# An antibody Fv against a DUF2283 domain-containing protein

The starting design was an antibody Fv whose heavy-chain loops lay across the strands of a DUF2283 domain-containing protein, with the light chain at the edge of the site. All structures and binding outcomes here were predicted, and none was backed by experiment.

Target sequence: MKLEYDKSVDAAYIYLKYPLSDGEVKRSVECKKDIIFDFDDHGKLIGVEILNAKKVLGRKVIAESQTV

Starting design: VH: QVQLVQSGAEVKKPGASVKVSCKASGYTGIRYVFSWVRQAPGQGIEWMGWILELSGYTNYAQKVQGRVTMTTDRSTSTAYMDLRSLRSDDTAVYYCARHDYLTIFISGDSYDRDVWGQGTTVTVSS VL: DVVMTQSPLSLPVTLGQPASISCRSSQSLLNSRGYNLLNWFQQRPGQSPRRLIYKASNRASGVPDRFSGSGSGTDFTLKISRVEAEDVGFYYCMQDRTATYTFGGGTKVEIK

Structure prediction before any mutation:
């Protein structure tokens, strides 16, 4: 499990599988605009994208992430 | 085959609002961004903002912040751009585009593709 | 905002000859994964823009191989190896390294 943060757009990604292959995300479901759950073609949750990440996760969580 | 069809030309007076629609057809895949740009007569391309289709999350150019609202209707695959308090310098051709993910975390089926609408002429004159 | 500066503003070319357009950004477009988030767009007269190049050097689907992109960091180049009549129009660089996308001022390519 890996947490990445892109500071240029203030978004984070929690990888439940890493790395993700091209086209591996087949379905996505949003929660309250800021959280997106990504699934493969077998229905497995493989990642979570978090927008507005400084507000949603807090600075301490982001400081422990791998910045991209 | 993917297509974006925009609503027709509009003539408006200063202070009015305009709402441009952008309907997508033939799309497969997930998690697209709709961008809106405009081009004043004889000028270059100016980005206005983007909206994530799935979540409705938006980011607007500072020049139009406070006057623009971008929305999507996933049931009809349509994006909208609503520009208020129109001024004569808002006269332009407005384009929508549906393109790749906002961030670099995800690669999708349409990573190397984007599609543009045909443009909508908005004329603001007194 | 990231400022994108194109040169030249106007580029008269001879059919069949190479053409080159430069784009400079006010800050690096390179991310930590090694991608340069720089795009090139073509706008033919009277048409919508069309993406030619993404991530500095990758051709978009359906773009002829006479178009190539290069560069890294802040300096980027679009090359047309042999200009054809259909290549007339405007070319724009655009950065999507930041959430606020910005375009260069454009380069007009025309046949002399």
């Amino acid at each position: 499990m890996k947490l990445e943060y892109d500071k240029s757009v203030d978004a984070a990604y929690i990888y439940l599988k890493y790395p993700l292959s091209d086209g591996e995300v087949k379905r996505s479901v949003e929660c309250k605009k800021d959280i997106i759950f990504d699934f493969d073609d077998h229905g497995k949750l493989i990642g979570v994208e978090i927008l507005n990440a400084k507000k949603v996760l807090g600075r301490k969580v982001i400081a422990e992430s791998q910045t991209v | 085959q993917v297509q974006l069809v925009q609503s027709g030309a509009e003539v408006k007076k200063p202070g009015a609002s305009v709402k441009v629609s952008c309907k997508a057809s033939g799309y497969t895949g997930i998690r697209y961004v709709f961008s809106w740009v405009r081009q004043a007569p004889g000028q270059g391309i100016e980005w206005m903002g983007w909206i994530l289709e799935l979540s409705g999350y938006t980011n607007y150019a500072q020049k139009v912040q406070g006057r623009v609202t971008m929305t999507t209707d996933r049931s009809t695959s349509t994006a909208y751009m609503d520009l208020r308090s129109l001024r004569s310098d808002d006269t332009a051709v407005y384009y929508c585009a549906r393109h790749d993910y906002l961030t670099i975390f995800i690669s999708g089926d349409s990573y190397d593709r984007d599609v543009w609408g045909q443009g909508t002429t908005v004329t603001v004159s007194s | 905002d990231v400022v994108m500066t194109q040169s030249p503003l106007s580029l008269p070319v001879t059919l069949g000859q190479p053409a080159s357009i430069s784009c400079r950004s006010s800050q690096s477009l390179l991310n930590s994964r090694g991608y340069n988030l720089l795009n090139w767009f073509q706008q033919r007269p009277g048409q919508s823009p069309r993406r030619l190049i993404y991530k500095a050097s990758n051709r978009a689907s359906g773009v002829p191989d006479r178009f190539s992109g290069s560069g890294s960091g802040t300096d980027f180049t679009l090359k047309i190896s042999r200009v054809e009549a259909e290549d007339v129009g405007f070319y724009y660089c655009m950065q999507d390294r930041t959430a606020t996308y910005t375009f260069g001022g454009g380069t007009k390519v025309e046949i002399k």

Residues were numbered sequentially along each chain, without an antibody scheme. Those marked heavy or light belong to the binder.

In CDR-H1, heavy R31 paired with target D38 and E49, while CDR-H2 covered the region around target K33 and L51. CDR-H3 set heavy F105 against target A11, A12 and Y13. Light R33 and R97 formed salt bridges with target E4 and D6, respectively.

## CDR-H1 and CDR-H2 over the strands

Heavy R31Y replaced the arginine that bridged to target D38 and E49 and rested against target S28 and I36. Under this substitution, predicted binding was far worse than for the starting design, which was kept. The variant could not be placed reliably, so its contacts were unknown. A neutral tyrosine cannot balance neighbouring carboxylates, and losing that charge pairing was the likely cause.

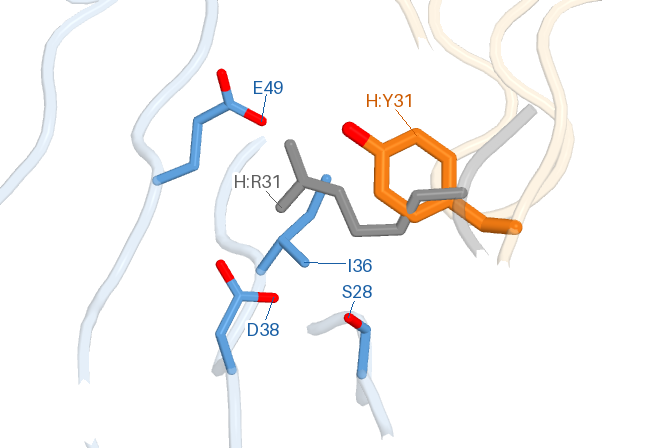
Heavy R31Y laid onto the earlier pose, with the old side chain gray, the new one orange and target S28, I36, D38 and E49 blue. Only one of the repeated predictions is pictured each time, with dashes for its possible hydrogen bonds; the discussion ignores those that don't recur across predictions.

Heavy S55Q+S110H changed a CDR-H2 serine hydrogen-bonded to the backbone of target K33 and a CDR-H3 serine with no lasting contact. Predicted engagement of the target intensified, and this variant became the running best. Heavy Q55 kept the hydrogen bond and also reached target L51, while heavy H110 found no steady partner. The pose shifted, moving heavy I30 from target V25 and K26 to S28, V29 and E30. Glutamine's longer reach plausibly helped, although this variant did not separate the two substitutions.

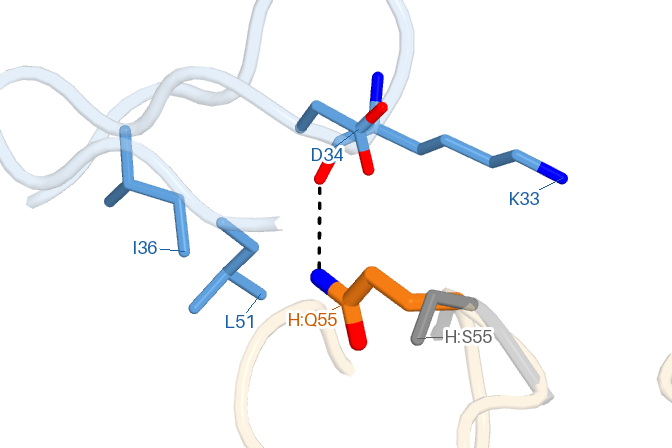
Heavy S55Q near target K33, D34, I36 and L51, with the old binder laid onto the new pose.

Heavy L54Y+Q55W came with light A99L. Heavy L54 had lain against target E30 and K33, heavy Q55 had held target K33 and L51, and light A99 had grazed target S8 and V9. Together the changes sharply decreased predicted affinity and were dropped. No dependable pose emerged. All three side chains grew, so crowding was possible, as was loss of the glutamine's hydrogen bond.

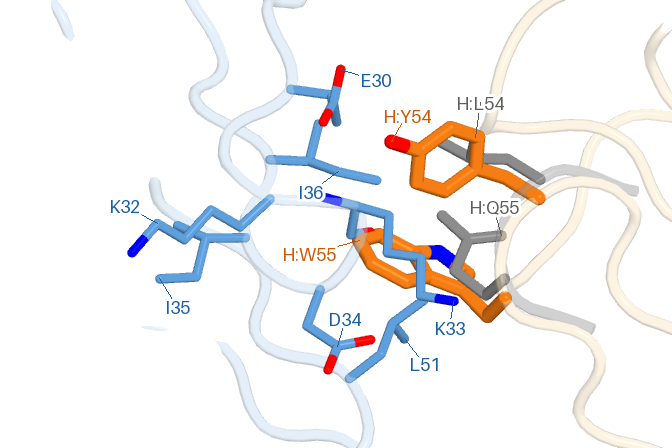
Heavy L54Y+Q55W laid onto the earlier pose, with target E30, K32, K33, D34 and L51.

## CDR-H3 and the surrounding loops

Heavy Y57L+Y101V was combined with light R33K. Heavy Y57 had hydrogen-bonded to target D34 and touched N52, heavy Y101 had brushed target E49 and L51, and light R33 had bonded to target E4 and Y15. Modelled binding was worse, and the running best stood. Heavy L57 only skimmed target V9, heavy V101 had no stable contact, and light Y35 lost its hydrogen bond to target D22. Light K33 preserved the arginine's polar bonds, which made removal of the tyrosines the likelier cost.

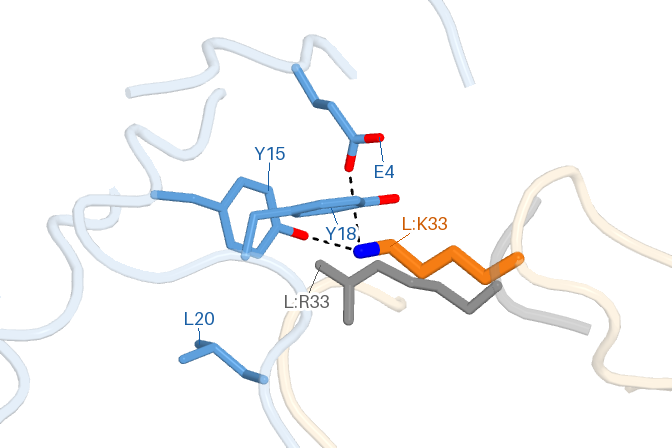
Light R33K beside target E4, Y15, Y18 and L20.

Heavy D109L removed an aspartate that sat near the like charge of target D22 and hydrogen-bonded to the backbone of target G23. Computed engagement persisted essentially unchanged, and the leucine was not adopted. It made only glancing contact with target V25. Relief from repulsion may have been offset by the lost contacts.

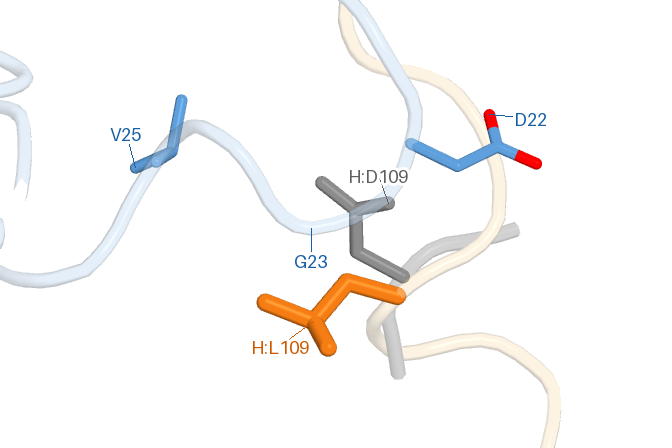
Heavy D109L with target D22, G23 and V25.

Heavy S107A and light A99S exchanged small residues that had lightly touched the target, the former at D22 and the latter at S8 and V9. The pair did not appreciably alter predicted affinity and was set aside. Heavy A107 settled against target D22, and light S99 kept the same faint contacts. Such modest changes probably buried little new surface.

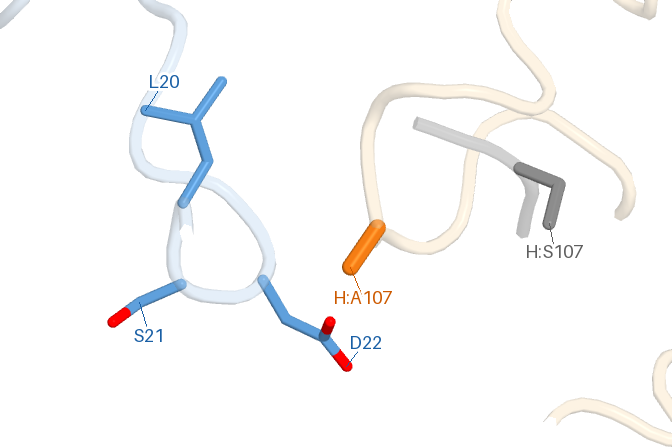
Heavy S107A near target L20, S21 and D22, with the old binder laid onto the new pose.

Heavy D109Y put an aromatic ring in place of the aspartate beside target D22 and G23. Expected binding was about the same, so the aspartate stayed. The tyrosine leaned on target D22 without the backbone hydrogen bond. As with leucine, removing the charge brought no net gain, suggesting a tolerant position.

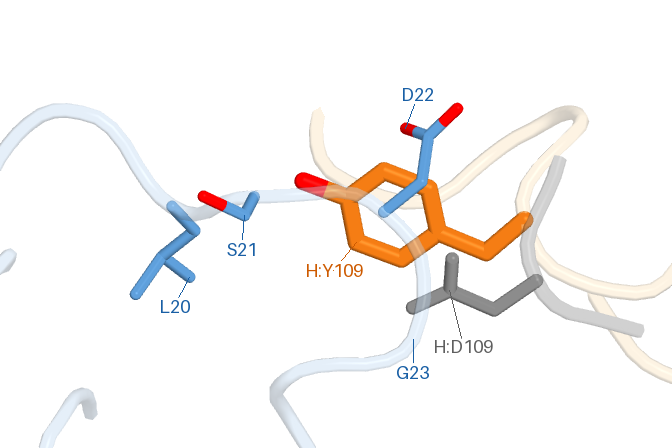
Heavy D109Y with target L20, S21, D22 and G23.

Heavy Q55D+F105K was joined by light Y35R. Heavy Q55 had bonded to the target K33 backbone, heavy F105 had covered target E4 to D6, A11 to Y13 and Y15, and light Y35 had hydrogen-bonded to target D22. Predicted engagement waned steeply, and the variant was discarded. It had no trustworthy pose. Putting a charge in the phenylalanine's seat was a plausible cause, but aspartate also lacks glutamine's hydrogen-bond donor, and no substitution could be blamed alone.

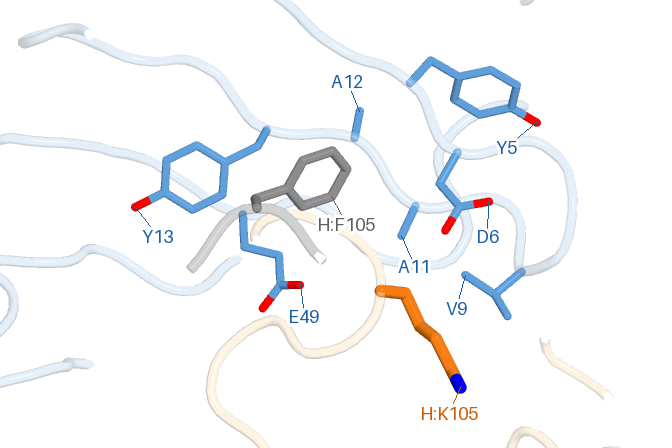
Heavy F105K laid onto the earlier pose, among target Y5, D6, V9, A11, A12, Y13 and E49.

Heavy Y101R replaced the tyrosine that only just reached target E49 and L51. The change increased the binder's predicted affinity and entered the running best. Heavy R101 formed a salt bridge with target E49, while heavy T103 lost its hydrogen bond to that residue and heavy F105 and I106 rearranged their packing. A long, positive side chain apparently suited this acidic spot, offering a pairing that neither tyrosine nor the earlier valine could make.

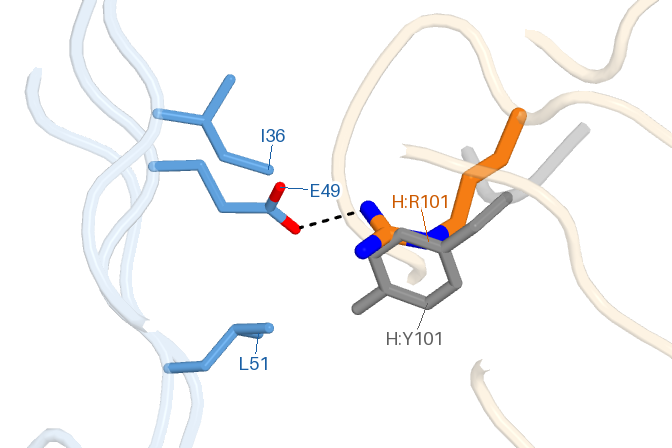
Heavy Y101R with target I36, E49 and L51.

## CDR-L1 and CDR-H2 on the flanks

Heavy L52N accompanied light R33K+Y35K. Heavy L52 had marginal contact with target L51, as light Y35 did with target L20 and D22. Light R33 by then lay against target Y15 and bonded to the target L20 backbone. Under these substitutions, predicted binding was better, and all three were carried forward.

In a shifted pose, light K33 made a salt bridge with target E4 and a hydrogen bond to target Y15. Heavy N52 remained marginal, light K35 had no steady partner, and heavy R101 gained contact with target L51. The restored link to target E4 may have helped, but light R33K had also appeared in a poorer variant and was never tried alone.

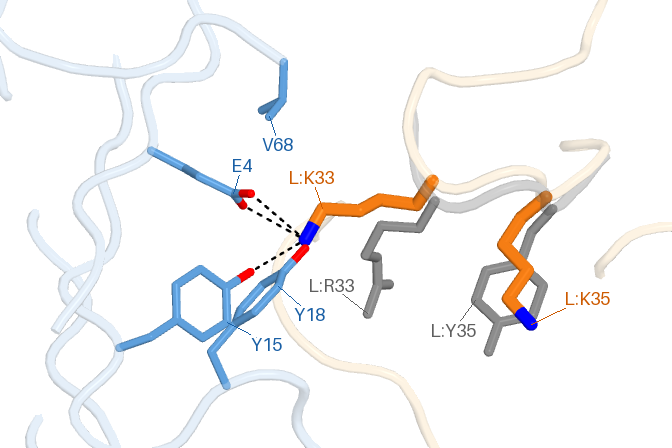
Light R33K+Y35K near target E4, Y15, Y18 and V68, with the old binder laid onto the new pose.

Heavy Q55S returned to serine the glutamine that touched target L51 and bonded to the target K33 backbone. Modelled engagement fell greatly, so glutamine was retained. The serine still touched target L51 but lost K33, and heavy Y57 lost its hold on target D34 and N52. This single substitution showed that glutamine mattered in this design. Serine had made the backbone bond at the start, so the longer side chain had probably become necessary as the pose moved.

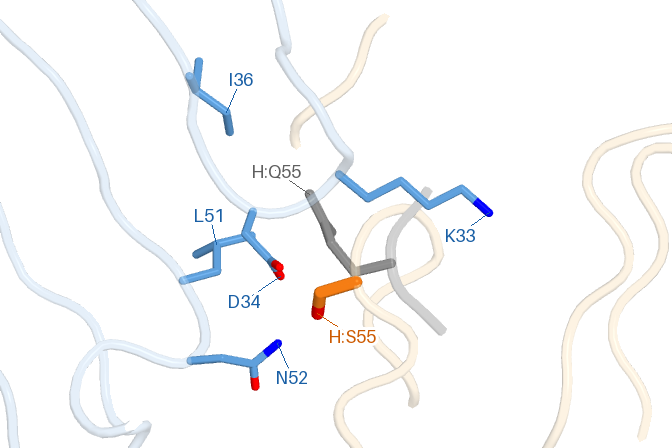
Heavy Q55S with target K33, D34, I36, L51 and N52.

## The heavy loops around target E30 and Y13

Heavy I30V+L54V was paired with light D96E. Heavy I30 had rested on target S28, V29 and E30, heavy L54 had met target E30 and K33, and light D96 had no regular contact. The changes left computed affinity about where it was and were not kept. The valines preserved their contacts apart from target V29, and light E96 remained unengaged. Heavy R74 gained a salt bridge with target E30 while light K33 lost its bond to target Y15, perhaps an even trade.

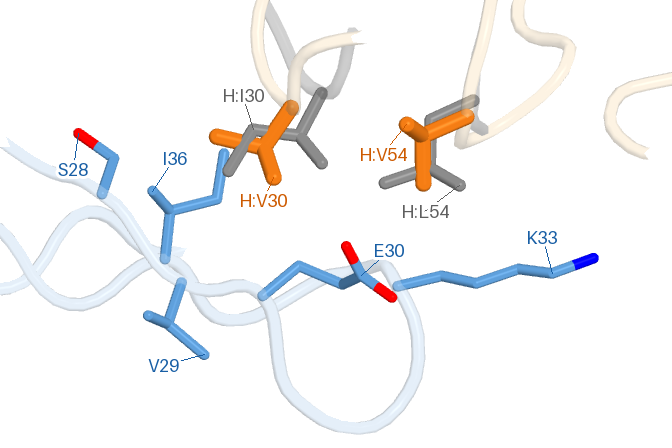
Heavy I30V+L54V with target S28, V29, E30, K33 and I36.

Heavy F105Y+I106L+S107R altered a continuous stretch of CDR-H3. The phenylalanine had covered the patch around target A11 and Y13, the isoleucine had touched target Y13 and V25, and the serine had hydrogen-bonded to target D22. Binding was predicted to be worse, and the running best was unchanged. Heavy Y105 merely grazed target Y15, heavy L106 lost steady contact, and heavy R107 bridged to target D6. The new salt bridge seemingly could not repay the lost packing, though which substitution disturbed the loop was unclear.

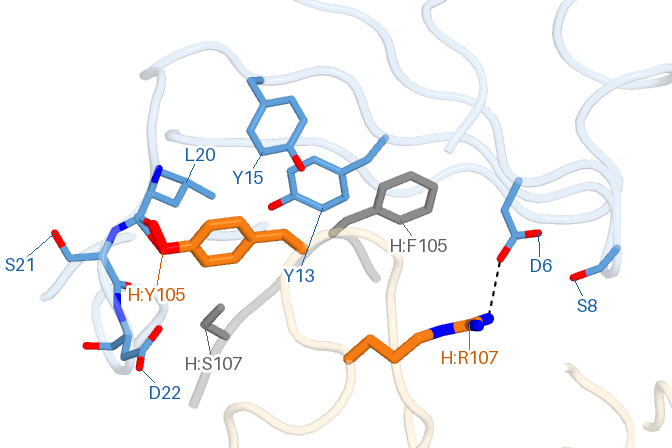
Heavy F105Y+S107R with target D6, S8, Y13, Y15 and D22.

Heavy I30V+L54V, without the light-chain change, shortened the side chains lying over target S28 to E30 and K33. Predicted engagement held level, and the pair was not taken up. Contact with target V29 was again lost, and heavy R74 again paired with target E30, so that bridge did not require light D96E. Smaller aliphatic residues seemed sufficient on this surface.

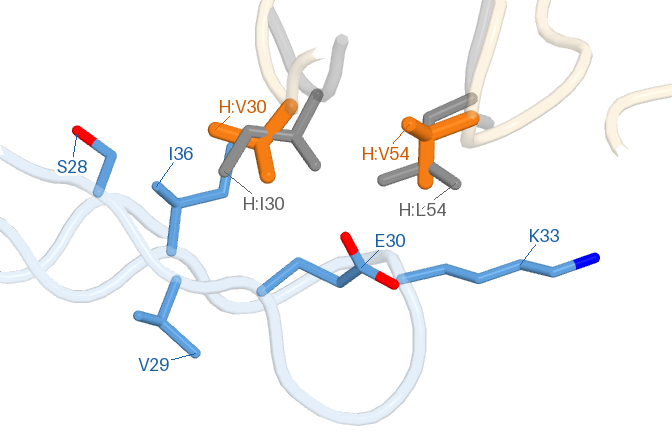
Heavy I30V+L54V beside target S28, V29, E30, K33 and I36.

Heavy Y111E placed an acid at a CDR-H3 position where tyrosine had made no consistent target contact. The change had little effect on predicted affinity, and tyrosine stayed. The glutamate found no partner either, and was probably too distant for its charge to matter.

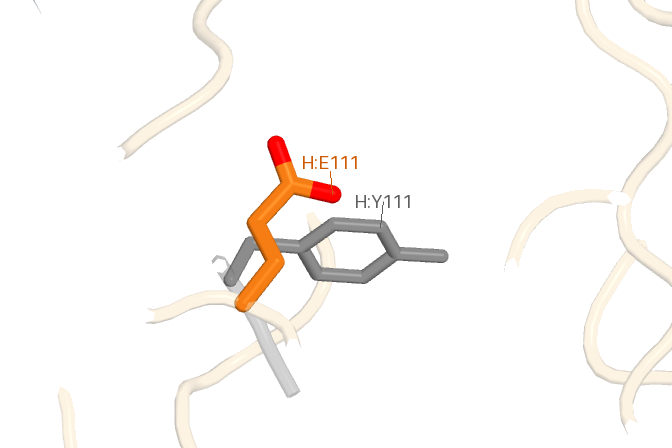
Heavy Y111E, with no target residue close enough to be drawn.

Heavy I30V alone trimmed the isoleucine on target S28, V29 and E30. Modelled binding was essentially unaffected, and isoleucine remained. The valine kept target S28 and E30 and touched I36 in place of V29. This fitted the other valine variants and suggested that either branched side chain served.

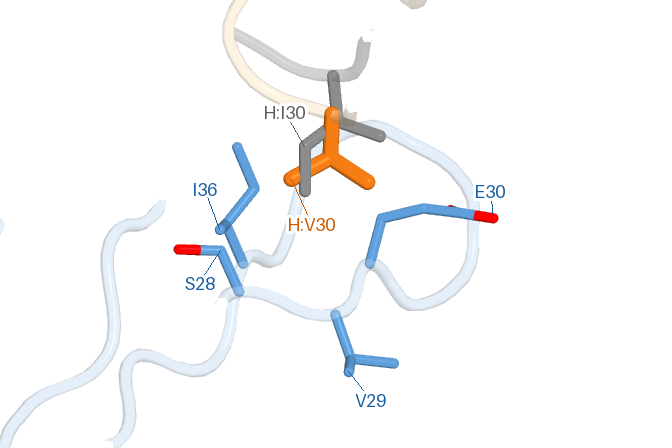
Heavy I30V with target S28, V29, E30 and I36.

## The interface as a whole

The best design carried heavy L52N+S55Q+Y101R+S110H and light R33K+Y35K. Its predicted binding was far better than that of the starting design, and its interface was modelled with confidence.

Final design: VH: QVQLVQSGAEVKKPGASVKVSCKASGYTGIRYVFSWVRQAPGQGIEWMGWINELQGYTNYAQKVQGRVTMTTDRSTSTAYMDLRSLRSDDTAVYYCARHDRLTIFISGDHYDRDVWGQGTTVTVSS VL: DVVMTQSPLSLPVTLGQPASISCRSSQSLLNSKGKNLLNWFQQRPGQSPRRLIYKASNRASGVPDRFSGSGSGTDFTLKISRVEAEDVGFYYCMQDRTATYTFGGGTKVEIK

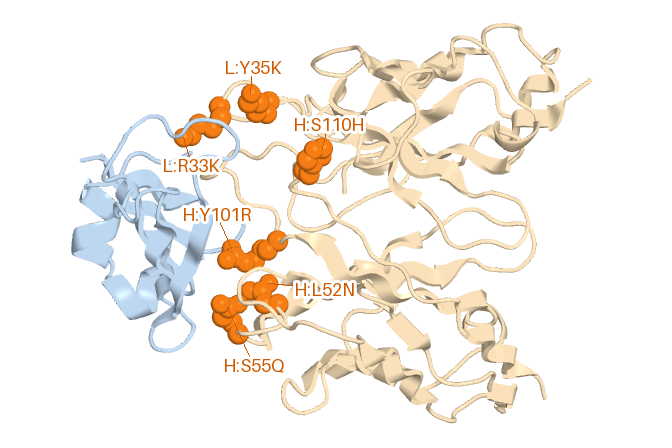
The whole final complex, with the target pale blue, the binder pale orange and side chains that differ from the start as orange spheres.

The predictions favored positive side chains placed directly against the target's acids: heavy R31 at target D38 and E49, and heavy R101 at target E49. Light K33 paired with target E4, although arginine could do so too. In CDR-H2 they favored glutamine at heavy 55, long enough to reach the target K33 backbone, with heavy Y57 bonded to target D34. Heavy F105 and I106 supplied the aromatic and aliphatic packing around target Y13.

Heavy 30 and 54 accepted valine, and the substitutions at heavy 109 and 111 made little predicted difference. The predictions argued against tyrosine at heavy 31 and against returning heavy 55 to serine. From combined substitutions only, they also disfavored bulky aromatics at heavy 54 and 55, removal of heavy Y57, and replacement of heavy F105 with a charged or more polar residue.